The target is a DUF6668 family protein from the bacterium Nesterenkonia, a family named for a domain whose function is unknown, and the chain used here may be only one domain of it. The binder is a minibinder of 63 residues. Everything reported below, structures and outcomes alike, was computed; nothing was measured at the bench.

Target sequence: MPWPRIPVQDHRLITVAGLHGGAGTSTVTAMLGEQALDAGTGWPVASGWVRPLPRLGVVVVARTHWAGVAAAEDFTQQWLAGELNDSRLLGLILVDDAPRLLEWQRRAVKRLVRKAPLGAHIPWVESWRVQPPDFTKPPKRLQKITRQFHQSAEEEEA

Starting binder sequence: MKTLEEVVATFTPSQKRLVKRIKRIIETDDRKMIANYLEGMANFKGSPDAKLAREVYELIKAA

Predicted complex (target, then binder):
């Protein structure tokens, strides 16, 4: 099934899109900060009266459960085939939804993050079960991920 | 239209090595898919191979 296109009029530096429902786009958007837009589920495409229309910089998000891995695999194949050129893929973020990954999940994450221009894995954070993420002092791993995606998005603009 | 093998035959050792690595990563030798991946690498300035990826992308695209 082709990825549904989502028209986006708010042309922020980074557009965050989920590969399935519950993928974690709100958490990733909060991590990436004010220059990121949560577009929900689907493949975002620039729309509106601006001319020329920009080519959005998109970060796609999926969970590391079975359906999320399957969605990320399907997505990367379609993107590599050139079927999603209406926006620029900045990269793929895989987000855990359980405290521990099984062996097949660890292998899948390692393989999939290499298939995008920039791949990242956000491991389970126990405190997010009981309180919203606080990105004012993120762990070093999340700081690095944020810097890499911002740098990638800004380089296209330059 | 030239095959990937024909195009790569004229590459430097470093260019050939990059193509081999990408084939392994994306698990295909499809010329279009390799070119699309190279474009993604080239557009990520933080990659140590971004400059080489741009160079190889242009060679494959032109062939």
């Amino acid at each position: 099934m082709p990825w549904p296109r989502i028209p986006v009029q708010d042309h922020r530096l980074i557009t965050v899109a989920g590969l399935h429902g519950g993928a974690g786009t709100s958490t990733v958007t909060a991590m990436l900060g004010e220059q990121a837009l949560d577009a929900g589920t689907g493949w975002p495409v620039a729309s509106g009266w601006v001319r020329p229309l920009p080519r959005l910089g998109v970060v796609v998000v999926a969970r590391t459960h079975w359906a999320g891995v399957a969605a990320a695999e399907d997505f990367t194949q379609q993107w590599l085939a050139g079927e999603l050129n209406d926006s620029r893929l900045l990269g793929l973020i895989l987000v855990d939804d359980a405290p521990r990954l099984l062996e097949w999940q660890r292998r899948a994450v390692k393989r999939l993050v290499r298939k995008a221009p920039l791949g990242a894995h956000i491991p389970w954070v126990e405190s997010w079960r009981v309180q919203p993420p606080d990105f004012t002092k993120p762990p070093k791993r999340l700081q690095k991920i944020t810097r890499q995606f911002h740098q990638s998005a800004e380089e296209e603009e330059a | 239209m030239k095959t990937l093998e024909e195009v790569v035959a004229t590459f430097t050792p470093s260019q050939k090595r990059l193509v081999k690595r990408i084939k392994r990563i994306i698990e295909t030798d499809d010329r279009k898919m390799i070119a699309n991946y190279l474009e993604g690498m080239a557009n990520f300035k933080g990659s140590p191979d971004a400059k080489l990826a741009r160079e190889v992308y242009e060679l494959i695209k032109a062939a």

The site on the target is mixed in character. Target residues Trp79, Leu80 and Ala81 give it a greasy helical patch, and Arg111, Arg114 and Lys115 make a strongly basic helix beside it. Pro117 and Leu118 follow, then a more polar stretch with Gln148, Gln151 and Ser152, and finally an acidic tail that includes Glu155 and Glu157.

The starting binder met this surface mostly with its second and third helices and the loops that follow them. Its Ile25, Ile26, Met33 and Tyr37 lay against the helical patches, Glu27 paired with the basic residues, Lys32 and Asn36 hydrogen-bonded to the target's backbone, and Phe44 and Lys45 covered the far end. This design was the first baseline.

## Trial 1: isoleucine in place of Met33

Met33 sits on the binder's third helix. The mutant underperformed the baseline in silico by a wide margin, so the baseline stayed as it was. In the baseline, Met33 packed against target residues Leu80 and Ala81. With isoleucine there, the prediction no longer settled on a way of docking. Both side chains are hydrophobic, so greasiness alone was evidently not enough; the difference in shape, branched against long and flexible, may have mattered.

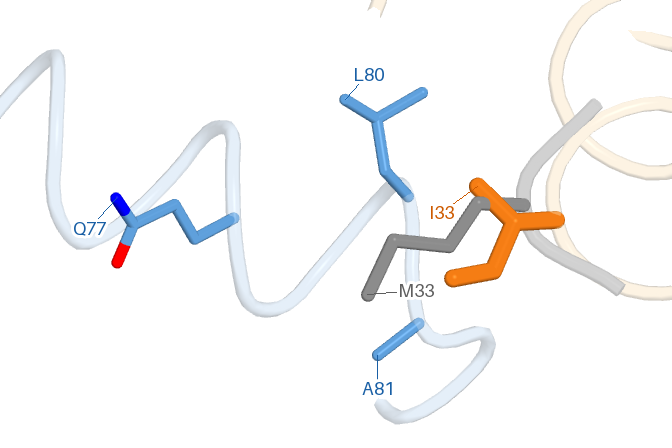
Isoleucine (orange) in place of the binder's Met33 (gray), with target residues Gln77, Leu80 and Ala81 in blue. These views use one predicted model apiece and draw its polar contacts as dashes; only those that persist from model to model count as bonds in the text.

## Trial 2: leucine in place of Lys32

Lys32 is next to Met33 on the third helix. This mutant performed on a par with the baseline in silico and was not carried forward. The lysine side chain had hydrogen-bonded to the backbone of the target's Ala81. Leucine cannot make that bond, and it only grazed Leu80 and Ala81. Since losing the bond cost nothing noticeable, it probably contributed little to the predicted binding.

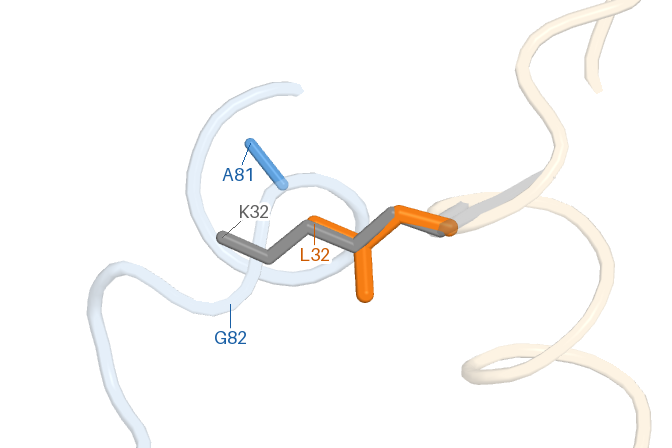
Leucine in place of the binder's Lys32, near target residues Ala81 and Gly82.

## Trial 3: glutamine in place of Glu27

Glu27 lies in the loop between the second and third helices. The mutant fell far short of the baseline in silico, and the change was dropped. Glu27 had formed salt bridges with the target's Arg111 and Lys115. Glutamine is close to glutamate in size but carries no charge, and the model lost its firm placement on the target. The likely reason is the missing negative charge opposite two basic residues.

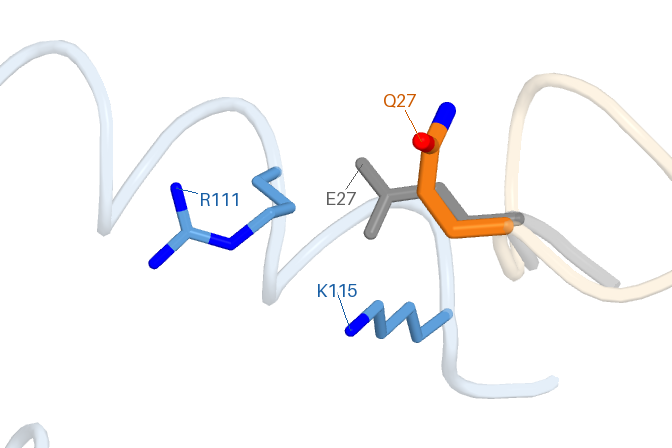
Glutamine in place of the binder's Glu27, with target residues Arg111 and Lys115.

## Trial 4: aspartate in place of Tyr37

Tyr37 is on the third helix, facing the middle of the site. The mutant underperformed heavily in silico, leaving the baseline unchanged. The tyrosine had packed on target residues Leu80 and Lys115 and hydrogen-bonded to the backbone of Arg114. Aspartate gave no dependable docked arrangement. It is small and charged, so it presumably could not replace the aromatic ring's cover over Leu80.

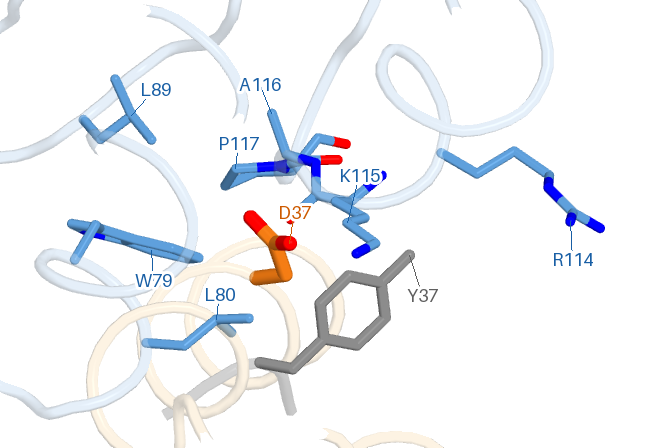
Aspartate in place of the binder's Tyr37, laid onto the earlier design's pose, with target residues Trp79, Leu80, Leu89, Arg114, Lys115, Ala116 and Pro117.

## Trial 5: lysine in place of Glu27

This change returned to the loop position opposite the basic helix. The mutant underperformed in silico by a large margin and was set aside. Where Glu27 had paired with the target's Arg111 and Lys115, lysine brought a positive charge to two others, and no trustworthy complex emerged. Repulsion between like charges is a reasonable inference, on top of the loss of the salt bridges.

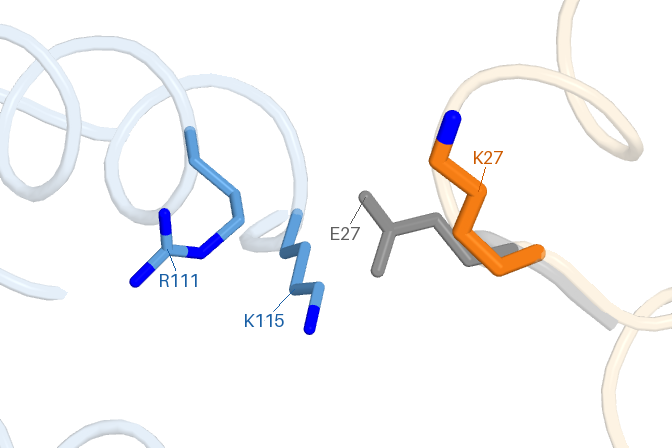
Lysine in place of the binder's Glu27, with target residues Arg111 and Lys115.

## Trial 6: arginine in place of Lys32

Here the positive charge on the third helix was kept and the side chain made larger. The mutant matched the baseline in silico, near enough, and the baseline was retained. The hydrogen bond from Lys32 to the backbone of the target's Ala81 disappeared, and arginine made only glancing contact with Leu80 and Ala81. Greasy leucine and charged arginine thus came out alike at this position, which suggests that it tolerates variety.

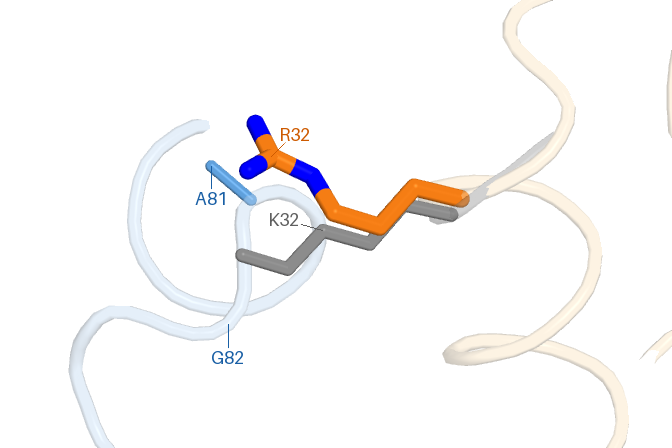
Arginine in place of the binder's Lys32, near target residues Ala81 and Gly82.

## Trial 7: leucine in place of Ile25

Ile25 sits near the end of the second helix. The mutant underperformed badly in silico, and isoleucine was kept. In the baseline, Ile25 packed against the target's Arg114. Leucine has the same size and greasiness, yet the predicted complex lost its definition. Only the branching of the side chain differs, so fit may be the issue, though the contacts do not show why the effect was so large.

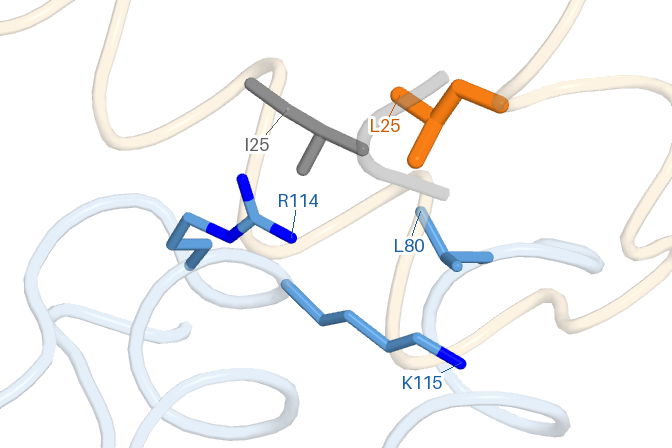
Leucine in place of the binder's Ile25, laid onto the earlier design's pose, with target residues Leu80, Arg114 and Lys115.

## Trial 8: leucine in place of Asn36

Asn36 is on the third helix, beside Tyr37. The mutant trailed the baseline by a wide margin in silico and went no further. The asparagine side chain had hydrogen-bonded to the backbone of the target's Leu80. Leucine cannot form such a bond, and the binder could no longer be placed with confidence. The lost polar contact is the probable cause.

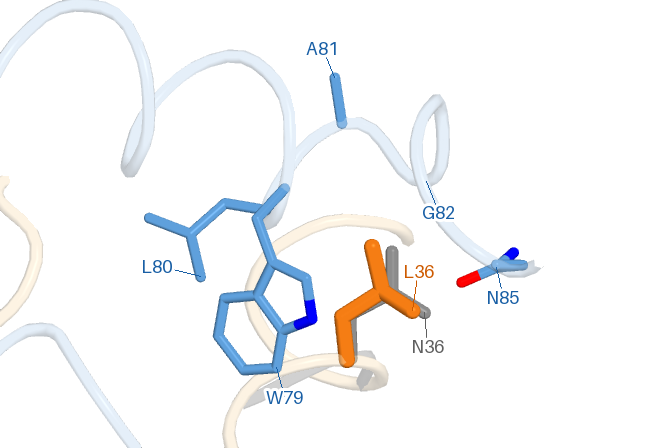
Leucine in place of the binder's Asn36, laid onto the earlier design's pose, with target residues Trp79, Leu80, Ala81, Gly82 and Asn85.

## Trial 9: histidine in place of Lys45

Lys45 lies in the loop after the third helix, near the target's acidic tail. The mutant underperformed in silico, clearly but less drastically than the mutants that lost their docking, and lysine stayed. Histidine kept both the packing on the target's Glu155 and the hydrogen bond from the binder's own backbone to that residue, and even added a side-chain hydrogen bond to it. The contacts therefore do not explain the drop. Lysine's more dependable positive charge beside a glutamate is one possibility.

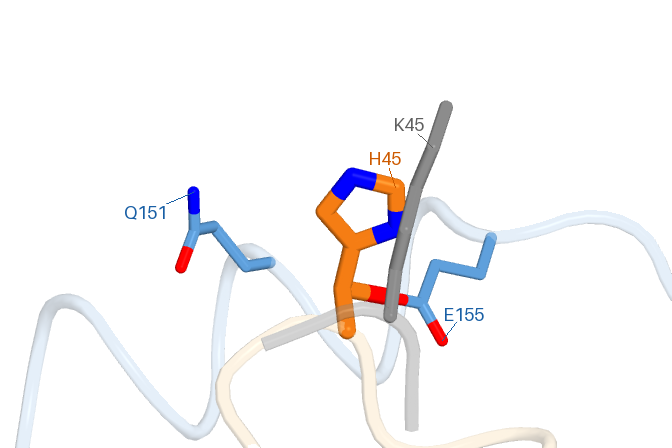
Histidine in place of the binder's Lys45, with target residues Gln151 and Glu155.

## Trial 10: tyrosine in place of Phe44

Phe44 occupies the same loop, one residue before Lys45. The mutant outperformed the baseline in silico by a large margin and became the new baseline. Phenylalanine had packed on target residues Leu118 and Ser152, and tyrosine packed on the same two. The listed contacts thus do not account for the gain. The added hydroxyl may simply suit a surface that is part greasy and part polar, while the aromatic ring is kept.

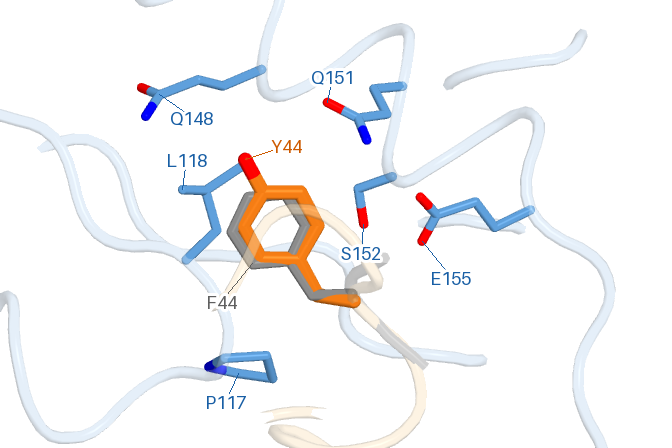
Tyrosine in place of the binder's Phe44, with target residues Pro117, Leu118, Gln148, Gln151, Ser152 and Glu155.

## Trial 11: tryptophan in place of Tyr37

With Tyr44 now in the baseline, the central aromatic position was changed again. The mutant underperformed in silico, plainly though not disastrously, and Tyr37 was kept. Tryptophan still packed on the target's Leu80 and Lys115, but its hydrogen bond went to the backbone of Lys115 instead of Arg114. A large aromatic side chain could evidently hold the complex together here, while the extra bulk probably fitted less well than tyrosine.

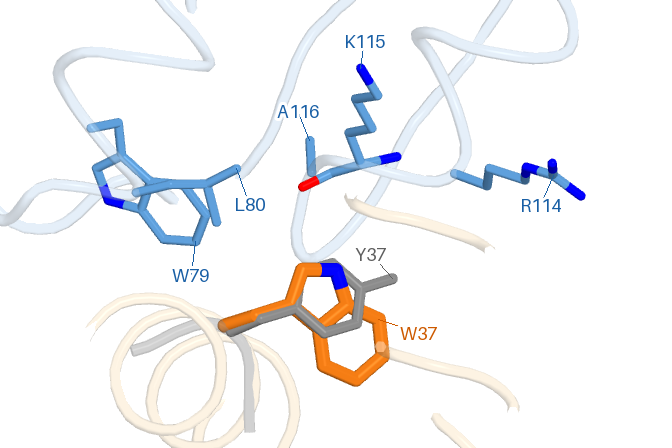
Tryptophan in place of the binder's Tyr37, with target residues Trp79, Leu80, Arg114, Lys115 and Ala116.

## Trial 12: isoleucine in place of Glu27

This change put a greasy side chain in the loop facing the basic helix. The mutant fell far behind the baseline in silico and was discarded. Glu27's salt bridges to the target's Arg111 and Lys115 were gone, and isoleucine made no lasting contact of its own. An uncharged, hydrophobic side chain has little to offer two positive charges, which fits the result.

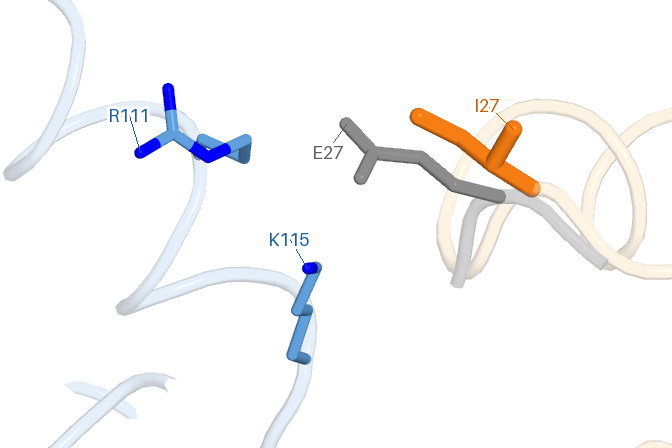
Isoleucine in place of the binder's Glu27, with target residues Arg111 and Lys115.

## Trial 13: lysine in place of Glu27

The same change as in the fifth trial was made again, this time alongside Tyr44. The mutant once more underperformed severely in silico, and the baseline stood. The salt bridges to the target's Arg111 and Lys115 were again given up for a like charge, and again no reliable docking was predicted. The improved loop residue did not compensate, so the need for a negative charge here seems to hold in both backgrounds.

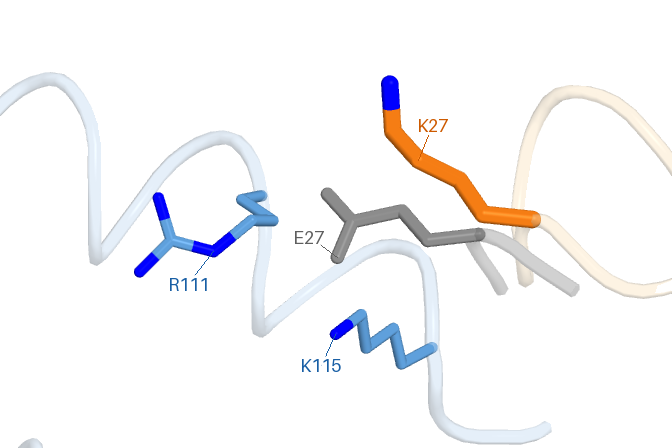
Lysine in place of the binder's Glu27, with target residues Arg111 and Lys115, in the design carrying Tyr44.

## Trial 14: tyrosine in place of Asn36

Asn36 was changed a second time, now to a bulky aromatic residue. The mutant underperformed greatly in silico and was not kept. The baseline's side-chain hydrogen bond to the backbone of the target's Leu80 was lost, along with any convincing placement of the binder. Tyrosine can form hydrogen bonds, so polarity alone was not sufficient; its much greater size is the likelier problem.

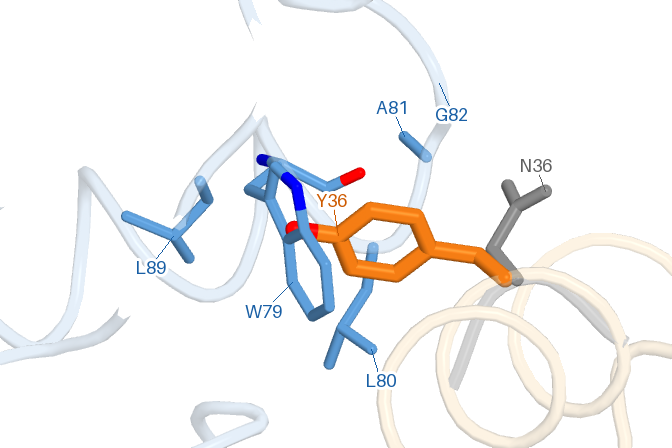
Tyrosine in place of the binder's Asn36, laid onto the earlier design's pose, with target residues Trp79, Leu80, Ala81, Gly82 and Leu89.

## Trial 15: threonine in place of Gly40

Gly40 is on the third helix, where it just brushed the target's Pro117. The mutant underperformed by a wide margin in silico, and glycine remained. Threonine actually gained contact, packing on the target's Trp79 and Pro117, and the binder's Tyr37 also came to pack on Trp79. Meanwhile Glu27 lost its salt bridge with Arg111. The added side chain may have crowded a tight spot and shifted the binder at the expense of that charge pair.

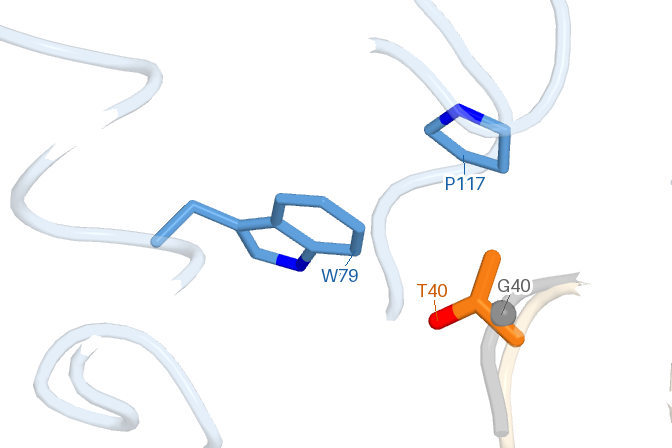
Threonine in place of the binder's Gly40, with target residues Trp79 and Pro117.

## Trial 16: histidine in place of Tyr37

This was another aromatic replacement at the centre of the third helix, smaller than tyrosine. The mutant lagged far behind the baseline in silico, and Tyr37 stayed. The packing on the target's Leu80 and Lys115 and the hydrogen bond to the backbone of Arg114 had no confident counterpart in the new model. Histidine's smaller, more polar ring probably gave too little hydrophobic cover.

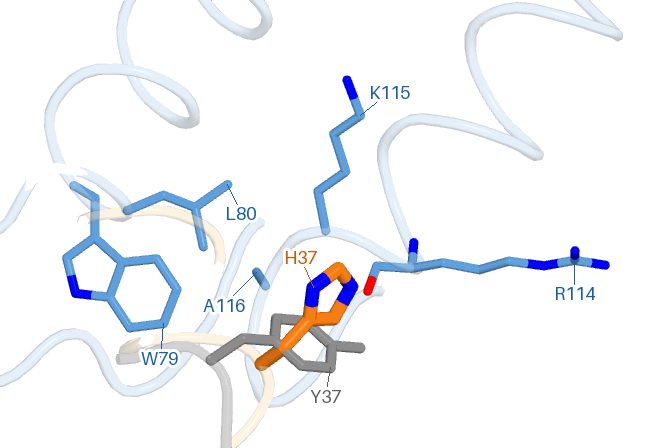
Histidine in place of the binder's Tyr37, laid onto the earlier design's pose, with target residues Trp79, Leu80, Arg114, Lys115 and Ala116.

## Trial 17: lysine in place of Glu39

Glu39 is on the third helix and had no steady contact with the target. The mutant outperformed the baseline in silico and replaced it. Lys39 itself only skimmed the target's Ala158, but the binder's Asn43 now packed on Glu157 and hydrogen-bonded to the backbone of Ala158. Exchanging a negative charge for a positive one near the target's acidic tail plausibly eased its approach.

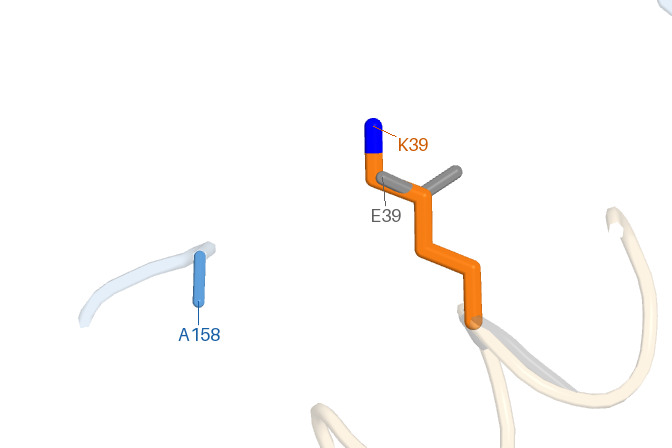
Lysine in place of the binder's Glu39, near target residue Ala158.

## Trial 18: isoleucine in place of Met41

Met41, also on the third helix, had made no steady contact with the target. The mutant outperformed the baseline in silico and was carried forward, joining Tyr44 and Lys39. Isoleucine packed on the target's Pro117, and the binder's Tyr44 extended its packing to Gln151. New hydrophobic contact with the proline is the simplest explanation for the gain.

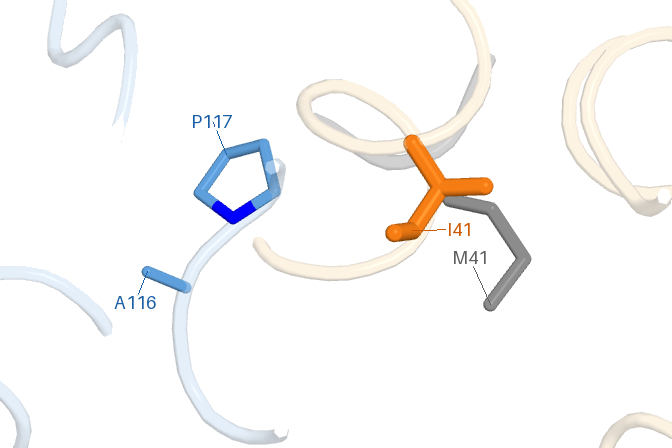
Isoleucine in place of the binder's Met41, with target residues Ala116 and Pro117.

## Trial 19: asparagine in place of Tyr44

The loop position that had gone from phenylalanine to tyrosine was changed once more. The mutant underperformed the baseline by a large margin in silico, and Tyr44 was retained. Asparagine hydrogen-bonded to the backbone of the target's Pro117, but the packing on Leu118, Gln151 and Ser152 vanished, and Glu27 lost its salt bridge with Arg111. One new polar contact apparently could not make up for the missing aromatic ring.

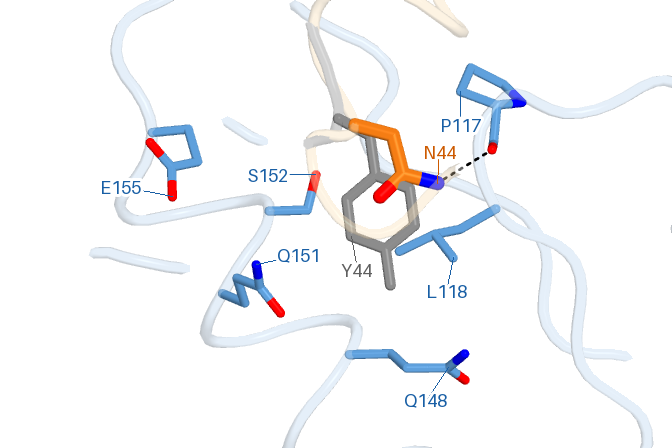
Asparagine in place of the binder's Tyr44, with target residues Pro117, Leu118, Gln148, Gln151, Ser152 and Glu155.

## The final design

The best design was the baseline from the eighteenth trial, with Lys39, Ile41 and Tyr44 in place of the original Glu39, Met41 and Phe44. It outperformed the starting binder in silico by a large margin, with a confidently predicted interface.

Final binder sequence: MKTLEEVVATFTPSQKRLVKRIKRIIETDDRKMIANYLKGIANYKGSPDAKLAREVYELIKAA

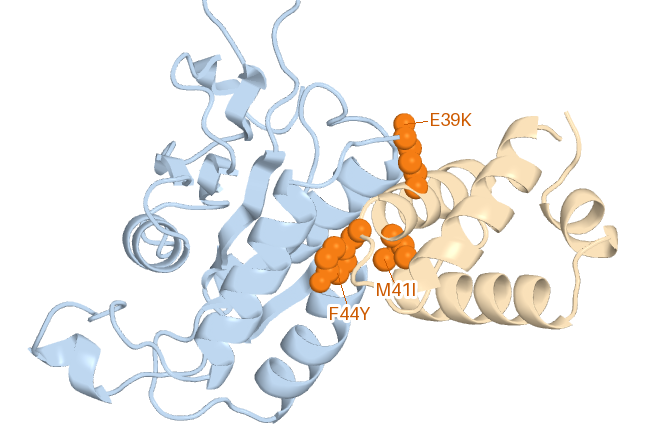
The whole final complex, with the target in pale blue, the binder in pale orange and the side chains that differ from the start as orange spheres.

## What this target wants from a binder

The predictions favor a binder that answers each part of the site in kind. Opposite the target's Arg111 and Lys115, position 27 needs a negative charge: neutral, greasy and positive replacements for glutamate all fared far worse. Against Leu80 and Lys115, position 37 wants a large aromatic side chain, with tyrosine ahead of tryptophan, and histidine and aspartate far behind. Position 36 favors asparagine, which is compact and can hydrogen-bond to the backbone of Leu80; neither leucine nor tyrosine could stand in.

Position 44 wants an aromatic ring over Leu118 and Ser152, preferably tyrosine's. Nearby, isoleucine at position 41 is favored for its contact with Pro117, and lysine at position 39 seems to suit the acidic tail better than glutamate, though its own contact is slight. Lysine at position 45 is preferred to histidine, for reasons the contacts leave open.

Ile25 and Met33 are best left alone, although only one replacement was tried at each, and even those similar greasy side chains were costly. Gly40 likewise appears to need to stay small, on the evidence of threonine alone. Position 32 is the forgiving one, where lysine, leucine and arginine were predicted to do about equally well. Above all, the predictions advise against giving up the charge pairing at position 27 or the aromatic cover at positions 37 and 44, and against counting new contacts as gains when they disturb those anchors.